The chemical problem at this site is that greasy and charged groups sit side by side, across a helix, a set of strands and their neighboring loops. A binder has to cover the nonpolar patches while finding partners for any polar groups it takes away from water. The target is an SCP2 sterol-binding domain-containing protein from Actinomycetes, and the binder is a 114-residue nanobody. All structures and binding effects here are computed, not measured, and may be mistaken.

Target sequence: MGESKPVFGTLGFYVAMAEALNADPEWAERGKALEATMIYAYGEPINRYFYMRFEGGKVYDVTELSSLEERAAQFVVSGTGESWRAVMQKEVKPATAMATGKLKVKGKQTYLLKNMGAFTRILDVMTSLDPVYE

Starting nanobody: QVQLVETGGGLVQPGGSLRLSCTASGFTLRLRTTTWYRQAPGKQRELVAVIQASGDRTNYTDSVRGRFTISRDNTKNMVYLQMNSLKPEDTAVYYCNVLGLRSWGQGTQVTVSS

Backbone model:
């Protein structure tokens, strides 16, 4: 069955991303140790917040929040709408975006540093979905 | 053995209502995000509604907001899609999908026609 391309900055994009991660054999090996709750925060002009729960690398819960304060998460990945667009359109590599602060990650630093490869890999998978823009 | 079965489709007049059911066996729906998708002839499959695993937060695509309601009965391990004020453009095969399951059921046909 064919799948439509998801729309940038929407809940449908994050459902598709979670399905792609859960189905990817390469991610099954590289991400299997990841235990985290995460919020992907899109700032101005988008102002949307997407919550994901990782258990053993798999994503079983995806939802959209109305604000960062609605639900606590162990990690928050944030950027402006333009920063997210630049990453998703492959103008900036995810690792570079995190290193330069275009995408900021807040959370327990020892866990972040130990798992930096997994965090950047999740963003790589997001860019591979090749979303449409509205 | 893990299975999803969609039921409740049928032929209905514009303005009518149908309730679709997604029955799960071999796993527990309350632990996973469940999504209804639909696919009309000649079109790509589209997301319709989402219900989160850890609560009753729901989201809808704009074309169905206010008309469709997704809900879950954890005692029966079922997810529902209540479809009200049906329009011809709602005609499609409807599928439920459970995050992490990696398979699709056969779907259930909904036809809205006078």
């Amino acid at each position: 069955m064919g799948e439509s391309k998801p729309v940038f900055g929407t809940l449908g994009f994050y459902v598709a991303m979670a399905e792609a991660l859960n189905a990817d054999p390469e991610w099954a090996e590289r991400g299997k140790a990841l235990e985290a709750t995460m919020i992907y925060a899109y700032g101005e002009p988008i102002n949307r917040y997407f919550y994901m729960r990782f258990e053993g690398g798999k994503v079983y819960d995806v939802t959209e929040l109305s604000s960062l304060e609605e639900r606590a998460a162990q990690f928050v990945v944030s950027g402006t709408g333009e920063s997210w667009r630049a990453v998703m359109q492959k103008e900036v590599k995810p690792a570079t975006a995190m290193a330069t602060g275009k995408l900021k990650v807040k959370g327990k630093q020892t866990y972040l540093l130990k798992n930096m490869g997994a965090f950047t890999r999740i963003l790589d998978v997001m860019t591979s979905l090749d979303p449409v823009y509205e | 053995q893990v299975q999803l079965v969609e039921t409740g489709g049928g032929l209905v007049q514009p303005g009518g209502s149908l309730r679709l059911s997604c029955t799960a066996s071999g796993f527990t729906l309350r632990l996973r995000t469940t999504t209804w998708y639909r696919q009309a002839p000649g079109k790509q499959r589209e997301l319709v509604a989402v219900i989160q695993a850890s609560g009753d937060r729901t989201n809808y695509t704009d074309s169905v907001r206010g008309r469709f309601t997704i809900s879950r009965d954890n005692t029966k391990n079922m997810v529902y899609l209540q479809m009200n004020s049906l329009k011809p453009e709602d005609t499609a095969v409807y599928y439920c999908n459970v995050l992490g399951l990696r398979s699709w059921g056969q779907g259930t046909q909904v036809t809205v026609s006078s």

Numbering runs sequentially along each chain, not by an antibody scheme. In the starting model, CDR1 residue Thr33 hydrogen bonds to the target strand running from Tyr60 to Val62, and CDR2 lies against the target's Asp61, Thr63 and Glu70. Leu99 in CDR3 bridges that strand and the target helix, which framework Leu47 also touches. Each variant is built on the incumbent, meaning the best design so far, and compared with it.

The first variant makes S54L and R57A in CDR2 and is inferior by the score. Ser54 donates or accepts a hydrogen bond at target Asp61, while Arg57 rests on target Thr63 and forms a salt bridge with Glu70. Neither nonpolar replacement can supply that polar chemistry, which may be why no reliable binding mode emerges.

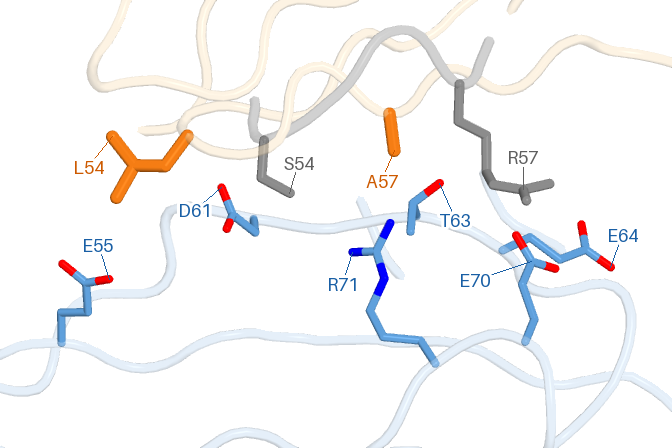
R57A and S54L near target Asp61, Thr63 and Glu70, with old side chains gray, new ones orange and target residues blue. The close-ups each come from a single predicted structure, whose polar contacts are dashed; a bond that most other predictions lack is treated as absent in the text.

R57W, L99H and G100S together are predicted to be deleterious. The complex is too uncertain to read new contacts from. Tryptophan cannot keep Arg57's salt bridge, and histidine brings polarity to where Leu99 covers target Ala18, Tyr60 and Val62. Gly100 only grazes the target, so its part is harder to guess.

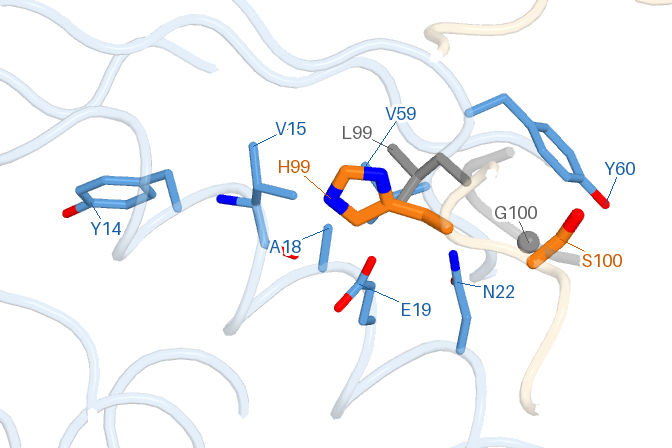
L99H and G100S, overlaid on the earlier pose, near target Ala18, Asn22 and Tyr60.

With R32Y in CDR1 and Q52M and R57Q in CDR2, the nanobody is expected to be a stronger binder. Tyr32 keeps the old contact with target Tyr60 and adds Lys58. Where Gln52 meets only target Thr63, Met52 spreads over Tyr51, Asp61, Val62 and Thr63, as a flexible nonpolar chain can. Gln57 trades the salt bridge with target Glu70 for a hydrogen bond, and binder Asp56 now pairs with target Arg71. The credit cannot be divided, and all three mutations carry forward.

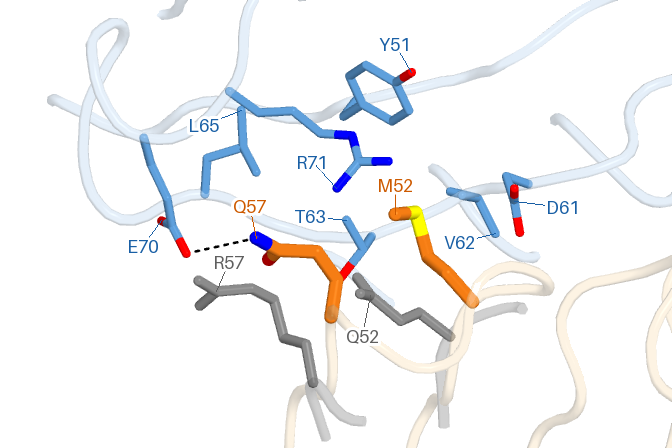
R57Q and Q52M with target Tyr51, Asp61, Val62, Thr63 and Glu70.

D56N in CDR2 plus R102H in CDR3 gives an inferior score. Neutral Asn56 gives up the salt bridge to target Arg71, while His102, like the arginine before it, merely brushes the target. Binder Thr33 also loses its hydrogen bonds to the backbone of target Tyr60 and Val62. New bonds from Ser54 and Gln57 apparently do not compensate.

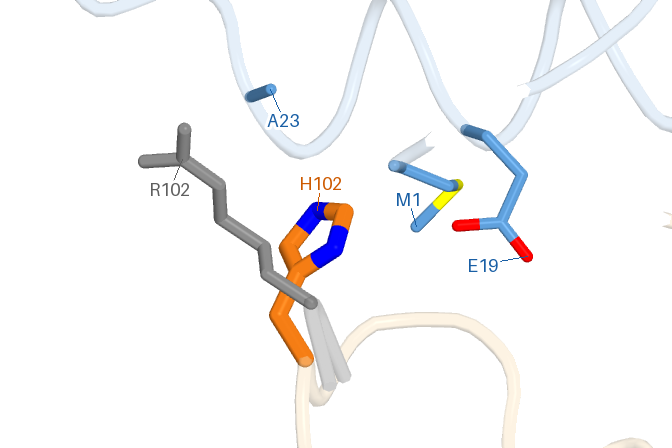
R102H beside target Met1, Glu19 and Ala23.

L31D, A53S and L101S, one in each CDR, are predicted to be strongly deleterious, and the model cannot place the nanobody with confidence. In the incumbent, Leu31 skims target Arg53 and Tyr60, Ala53 bonds to target Asp61 through its backbone, and Leu101 has no lasting contact. An aspartate at 31 might be repelled by nearby target Glu55, though that is conjecture.

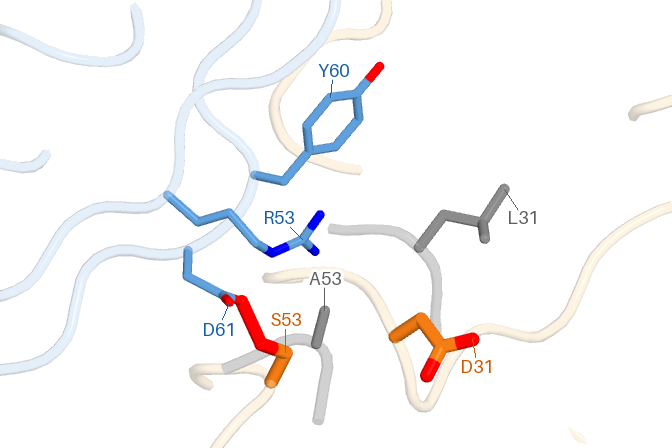
A53S and L31D near target Arg53, Tyr60 and Asp61.

The combination of L29F, T58P and R102P, again spanning the CDRs, is far superior by the score. Direct contacts at these positions do not explain it: Phe29 and Pro102 make no steady ones, and Pro58 just grazes target Thr63. Nearby, binder Leu31 settles on target Tyr60, Val50 meets Thr63, and Gln57 gains a backbone hydrogen bond to Thr63 while losing its bond to Glu70. The prolines may favor loop shapes that suit the site. This becomes the incumbent.

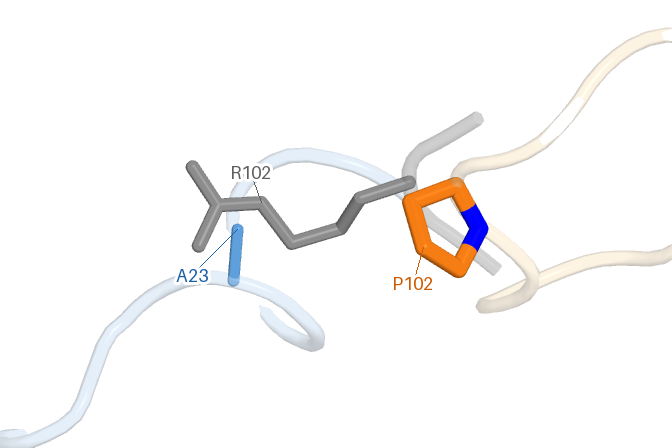
R102P and target Ala23.

A variant carrying Y32I, A53G and N59Y is expected to bind more weakly. Ile32 still meets target Tyr60, and Gly53 keeps the backbone bond to Asp61. In CDR2, Tyr59 lies against target Leu11 and Glu64 but forfeits Asn59's hydrogen bond to the Glu64 backbone. Binder Leu31 also comes off Tyr60. The added aromatic surface seems not to repay these losses.

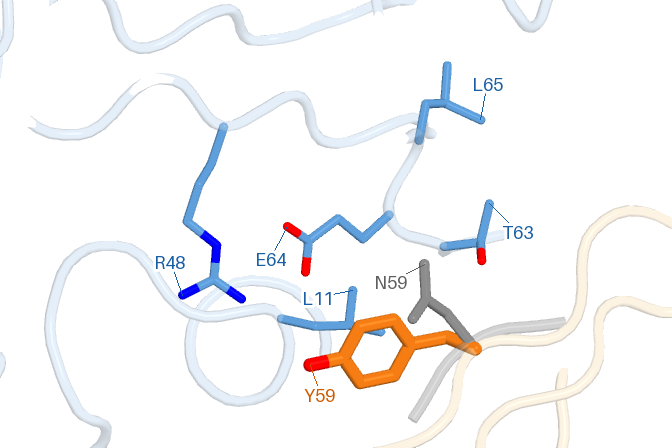
N59Y among target Leu11, Thr63 and Glu64.

Y32R, A53L and N59F score far below the incumbent, and the binding mode shifts. Arg32 swaps packing on target Tyr60 for a salt bridge with Asp61, Leu53 loses the backbone bond to Asp61, and Phe59 leaves Glu64 for Thr10, Leu11 and Gly12. Binder Thr33 loses its bonds to Tyr60 and Asp61. The nanobody seems to gain helix contact at the expense of its hold on the strand.

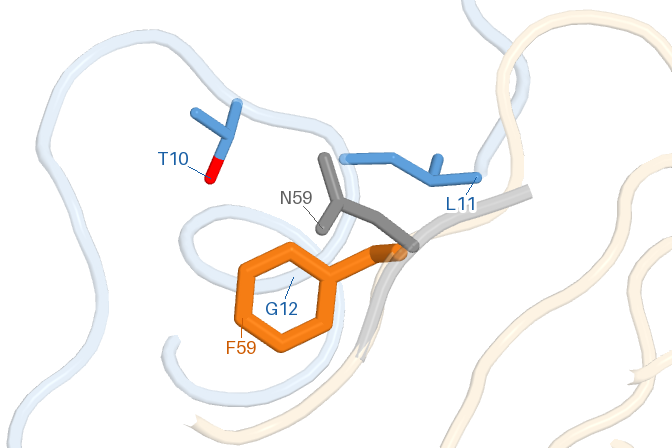
N59F near target Thr10, Leu11 and Gly12, with the old binder overlaid on the new pose.

Making M52L, D56N and N59L in CDR2 is predicted to be very deleterious. No dependable pose results, so only the old contacts offer clues. Branched leucine may not match Met52's reach from target Tyr51 to Arg71. The other mutations remove the charge that pairs with Arg71 and the amide that bonds to the Glu64 backbone.

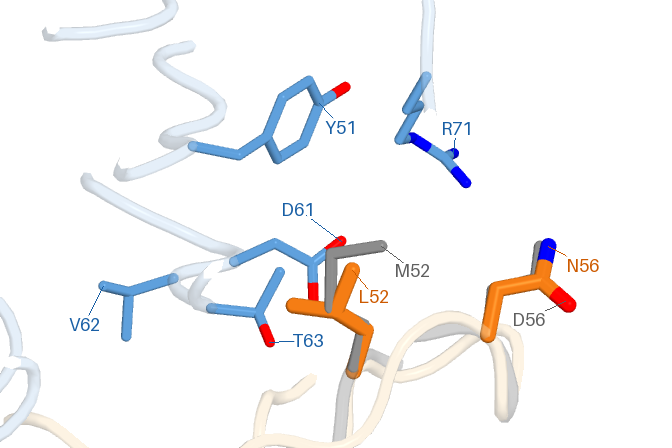
M52L and D56N, overlaid on the earlier pose, near target Tyr51, Asp61, Thr63 and Arg71.

M52Y, Q57Y and L99T yield what is expected to be a much weaker binder, with no trustworthy placement. All three replace well-connected residues. Rigid rings may fit poorly where Met52 and Gln57 lie around target Thr63 and Arg71, and threonine is shorter and more polar than the leucine spanning target Ala18 and Tyr60.

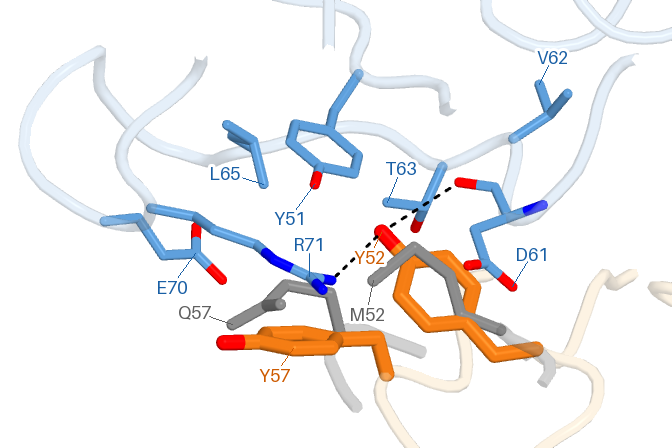
M52Y and Q57Y with target Tyr51, Thr63, Glu70 and Arg71.

T35I in CDR1, with M52N and N59Y, is markedly inferior by the score. Ile35 makes firmer contact with target Val15 than threonine does, but Asn52 only skims the strand that methionine covers. Tyr59 moves from target Glu64 to Leu11 and Gly12, and the whole pose shifts. As with Phe59, more helix contact accompanies a looser grip on the strand.

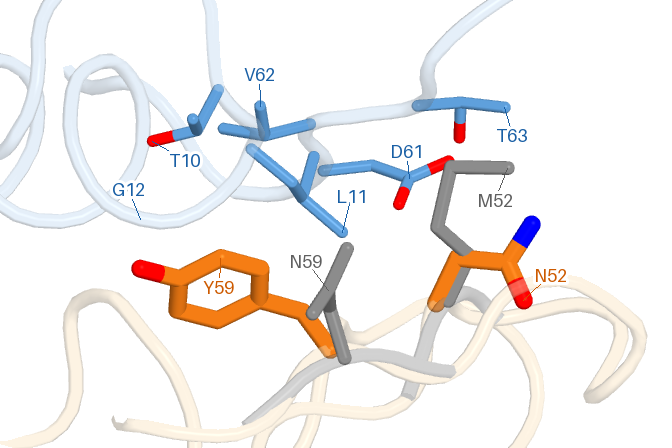
M52N and N59Y near target Leu11, Gly12, Asp61 and Thr63, with the old binder overlaid on the new pose.

For T35S, L99Q and G100A, the predicted effect is severely deleterious, and the docking becomes uncertain. Thr35 and Gly100 have only glancing contacts, with target Val15 and Asn22 respectively. Suspicion therefore falls on putting a polar amide in Leu99's largely nonpolar seat, though losing glycine's flexibility could also matter.

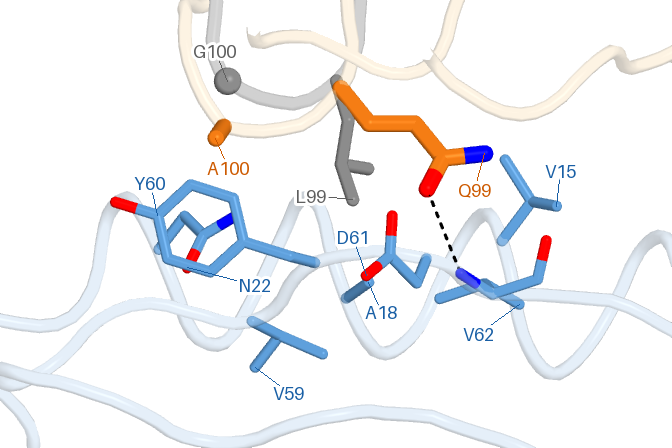
L99Q and G100A near target Ala18, Asn22, Val59 and Tyr60.

L31R, A53S and D56G are predicted to be beneficial. Arg31 keeps leucine's packing on target Tyr60 and adds a salt bridge to Glu55 and a backbone hydrogen bond to target Arg53. Ser53 retains the backbone bond to target Asp61 and adds another through its hydroxyl. Gly56 abandons the salt bridge to Arg71, so that pair is dispensable here. A53S also appears in the poorly scoring L31D variant, suggesting that its companions were the trouble there. All three mutations are kept.

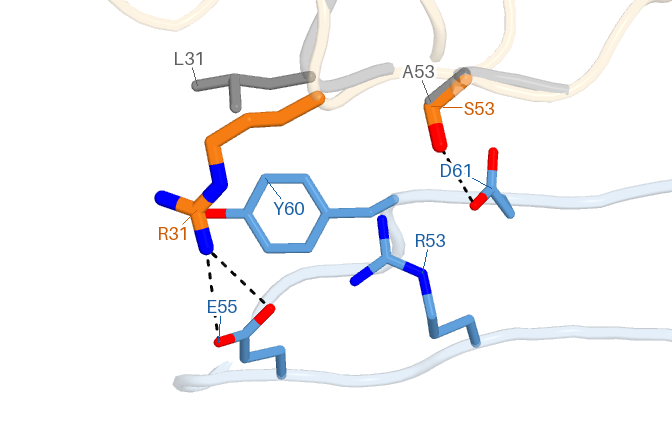
L31R and A53S with target Arg53, Glu55, Tyr60 and Asp61.

With T33P, Q57M and N59E, the score is far inferior and no convincing complex forms. Proline has neither the backbone NH nor the hydroxyl that Thr33 offers to target Tyr60, Asp61 and Val62. Methionine cannot replace Gln57's hydrogen bond to target Arg71, and Glu59 puts a negative charge beside target Glu64. Any of these could be responsible.

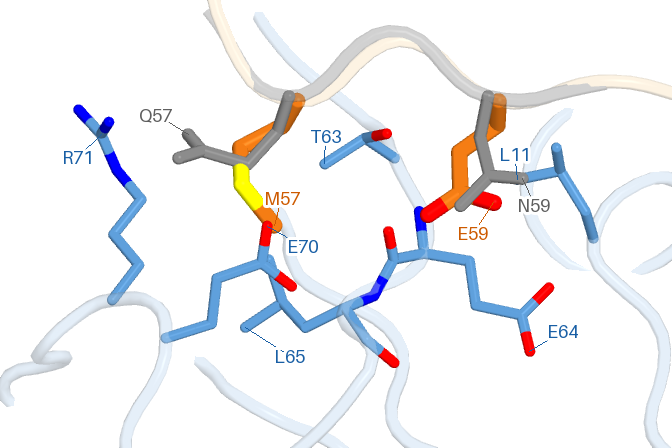
Q57M and N59E near target Thr63, Glu64 and Arg71.

S54D and Q57S, both in CDR2, are expected to strengthen binding. Ser54 has no stable partner in the incumbent, whereas Asp54 forms a salt bridge with target Arg71, taking up the role Asp56 once had. Ser57 gives up glutamine's packing on target Leu65 and Glu70, but stays on Thr63 and hydrogen bonds to both Glu70 and Arg71. A hydroxyl, being both donor and acceptor, suits that oppositely charged pair. This is the new incumbent.

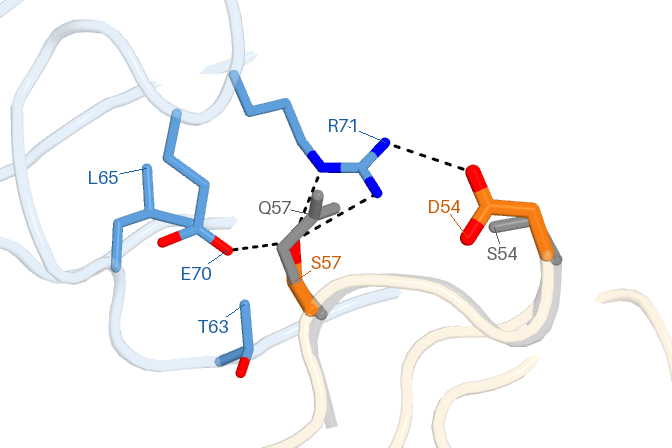
Q57S and S54D with target Thr63, Glu70 and Arg71.

S57N with G100N is predicted to be neutral. Asn57 preserves serine's hydrogen bonds and adds contact with target Leu65, while Asn100 bonds to target Lys58, which glycine does not reach. Framework Gln44 and Arg45 lose contacts at the target's N-terminus, perhaps offsetting the gains. The incumbent stays.

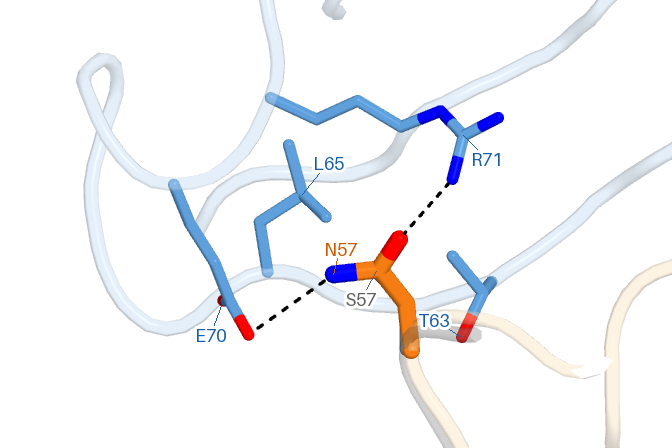
S57N among target Thr63, Leu65, Glu70 and Arg71.

The best design overall is thus the S54D, Q57S variant, which is far superior to the start by the score and has a confidently modelled interface. Relative to the start it carries L29F, L31R, R32Y, Q52M, A53S, S54D, D56G, R57S, T58P and R102P.

Final nanobody: QVQLVETGGGLVQPGGSLRLSCTASGFTFRRYTTTWYRQAPGKQRELVAVIMSDGGSPNYTDSVRGRFTISRDNTKNMVYLQMNSLKPEDTAVYYCNVLGLPSWGQGTQVTVSS

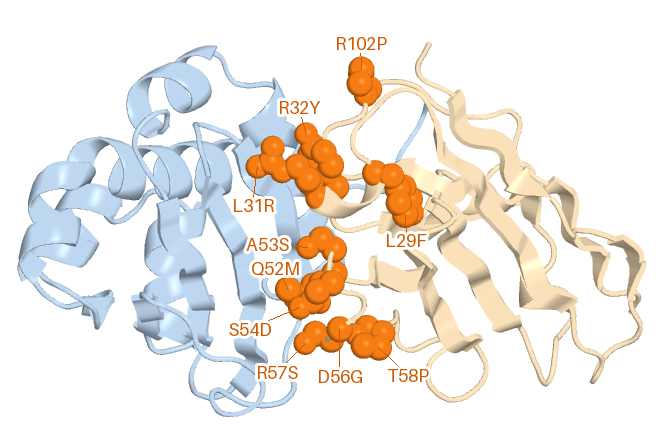
The final complex, with the target pale blue, the binder pale orange and side chains that differ from the start as orange spheres.

What the predictions favor is a firm hold on the target strand from Tyr60 to Glu64. On the binder, that means Thr33 with its backbone and hydroxyl free to bond, a small residue such as serine at 53 facing Asp61, and asparagine at 59 for the Glu64 backbone. Nonpolar cover comes from flexible Met52, from Leu99 between strand and helix, and from Tyr32 on target Tyr60, while Leu47 and Val50 meet the helix. Around the rim, the predictions favor arginine at 31 for target Glu55, aspartate at 54 for Arg71, and a compact polar side chain, serine or asparagine, at 57 for Glu70 and Arg71. Prolines at 58 and 102, along with Phe29, accompany a large gain with little direct contact.

The models disfavor variants with proline at 33, an acid at 31, polar residues at 99, nonpolar or aromatic residues at 57, or replacements for Met52 or Asn59, especially those that trade the strand for the helix. Because every mutation is tested in company, these are patterns across variants, and none is an isolated effect.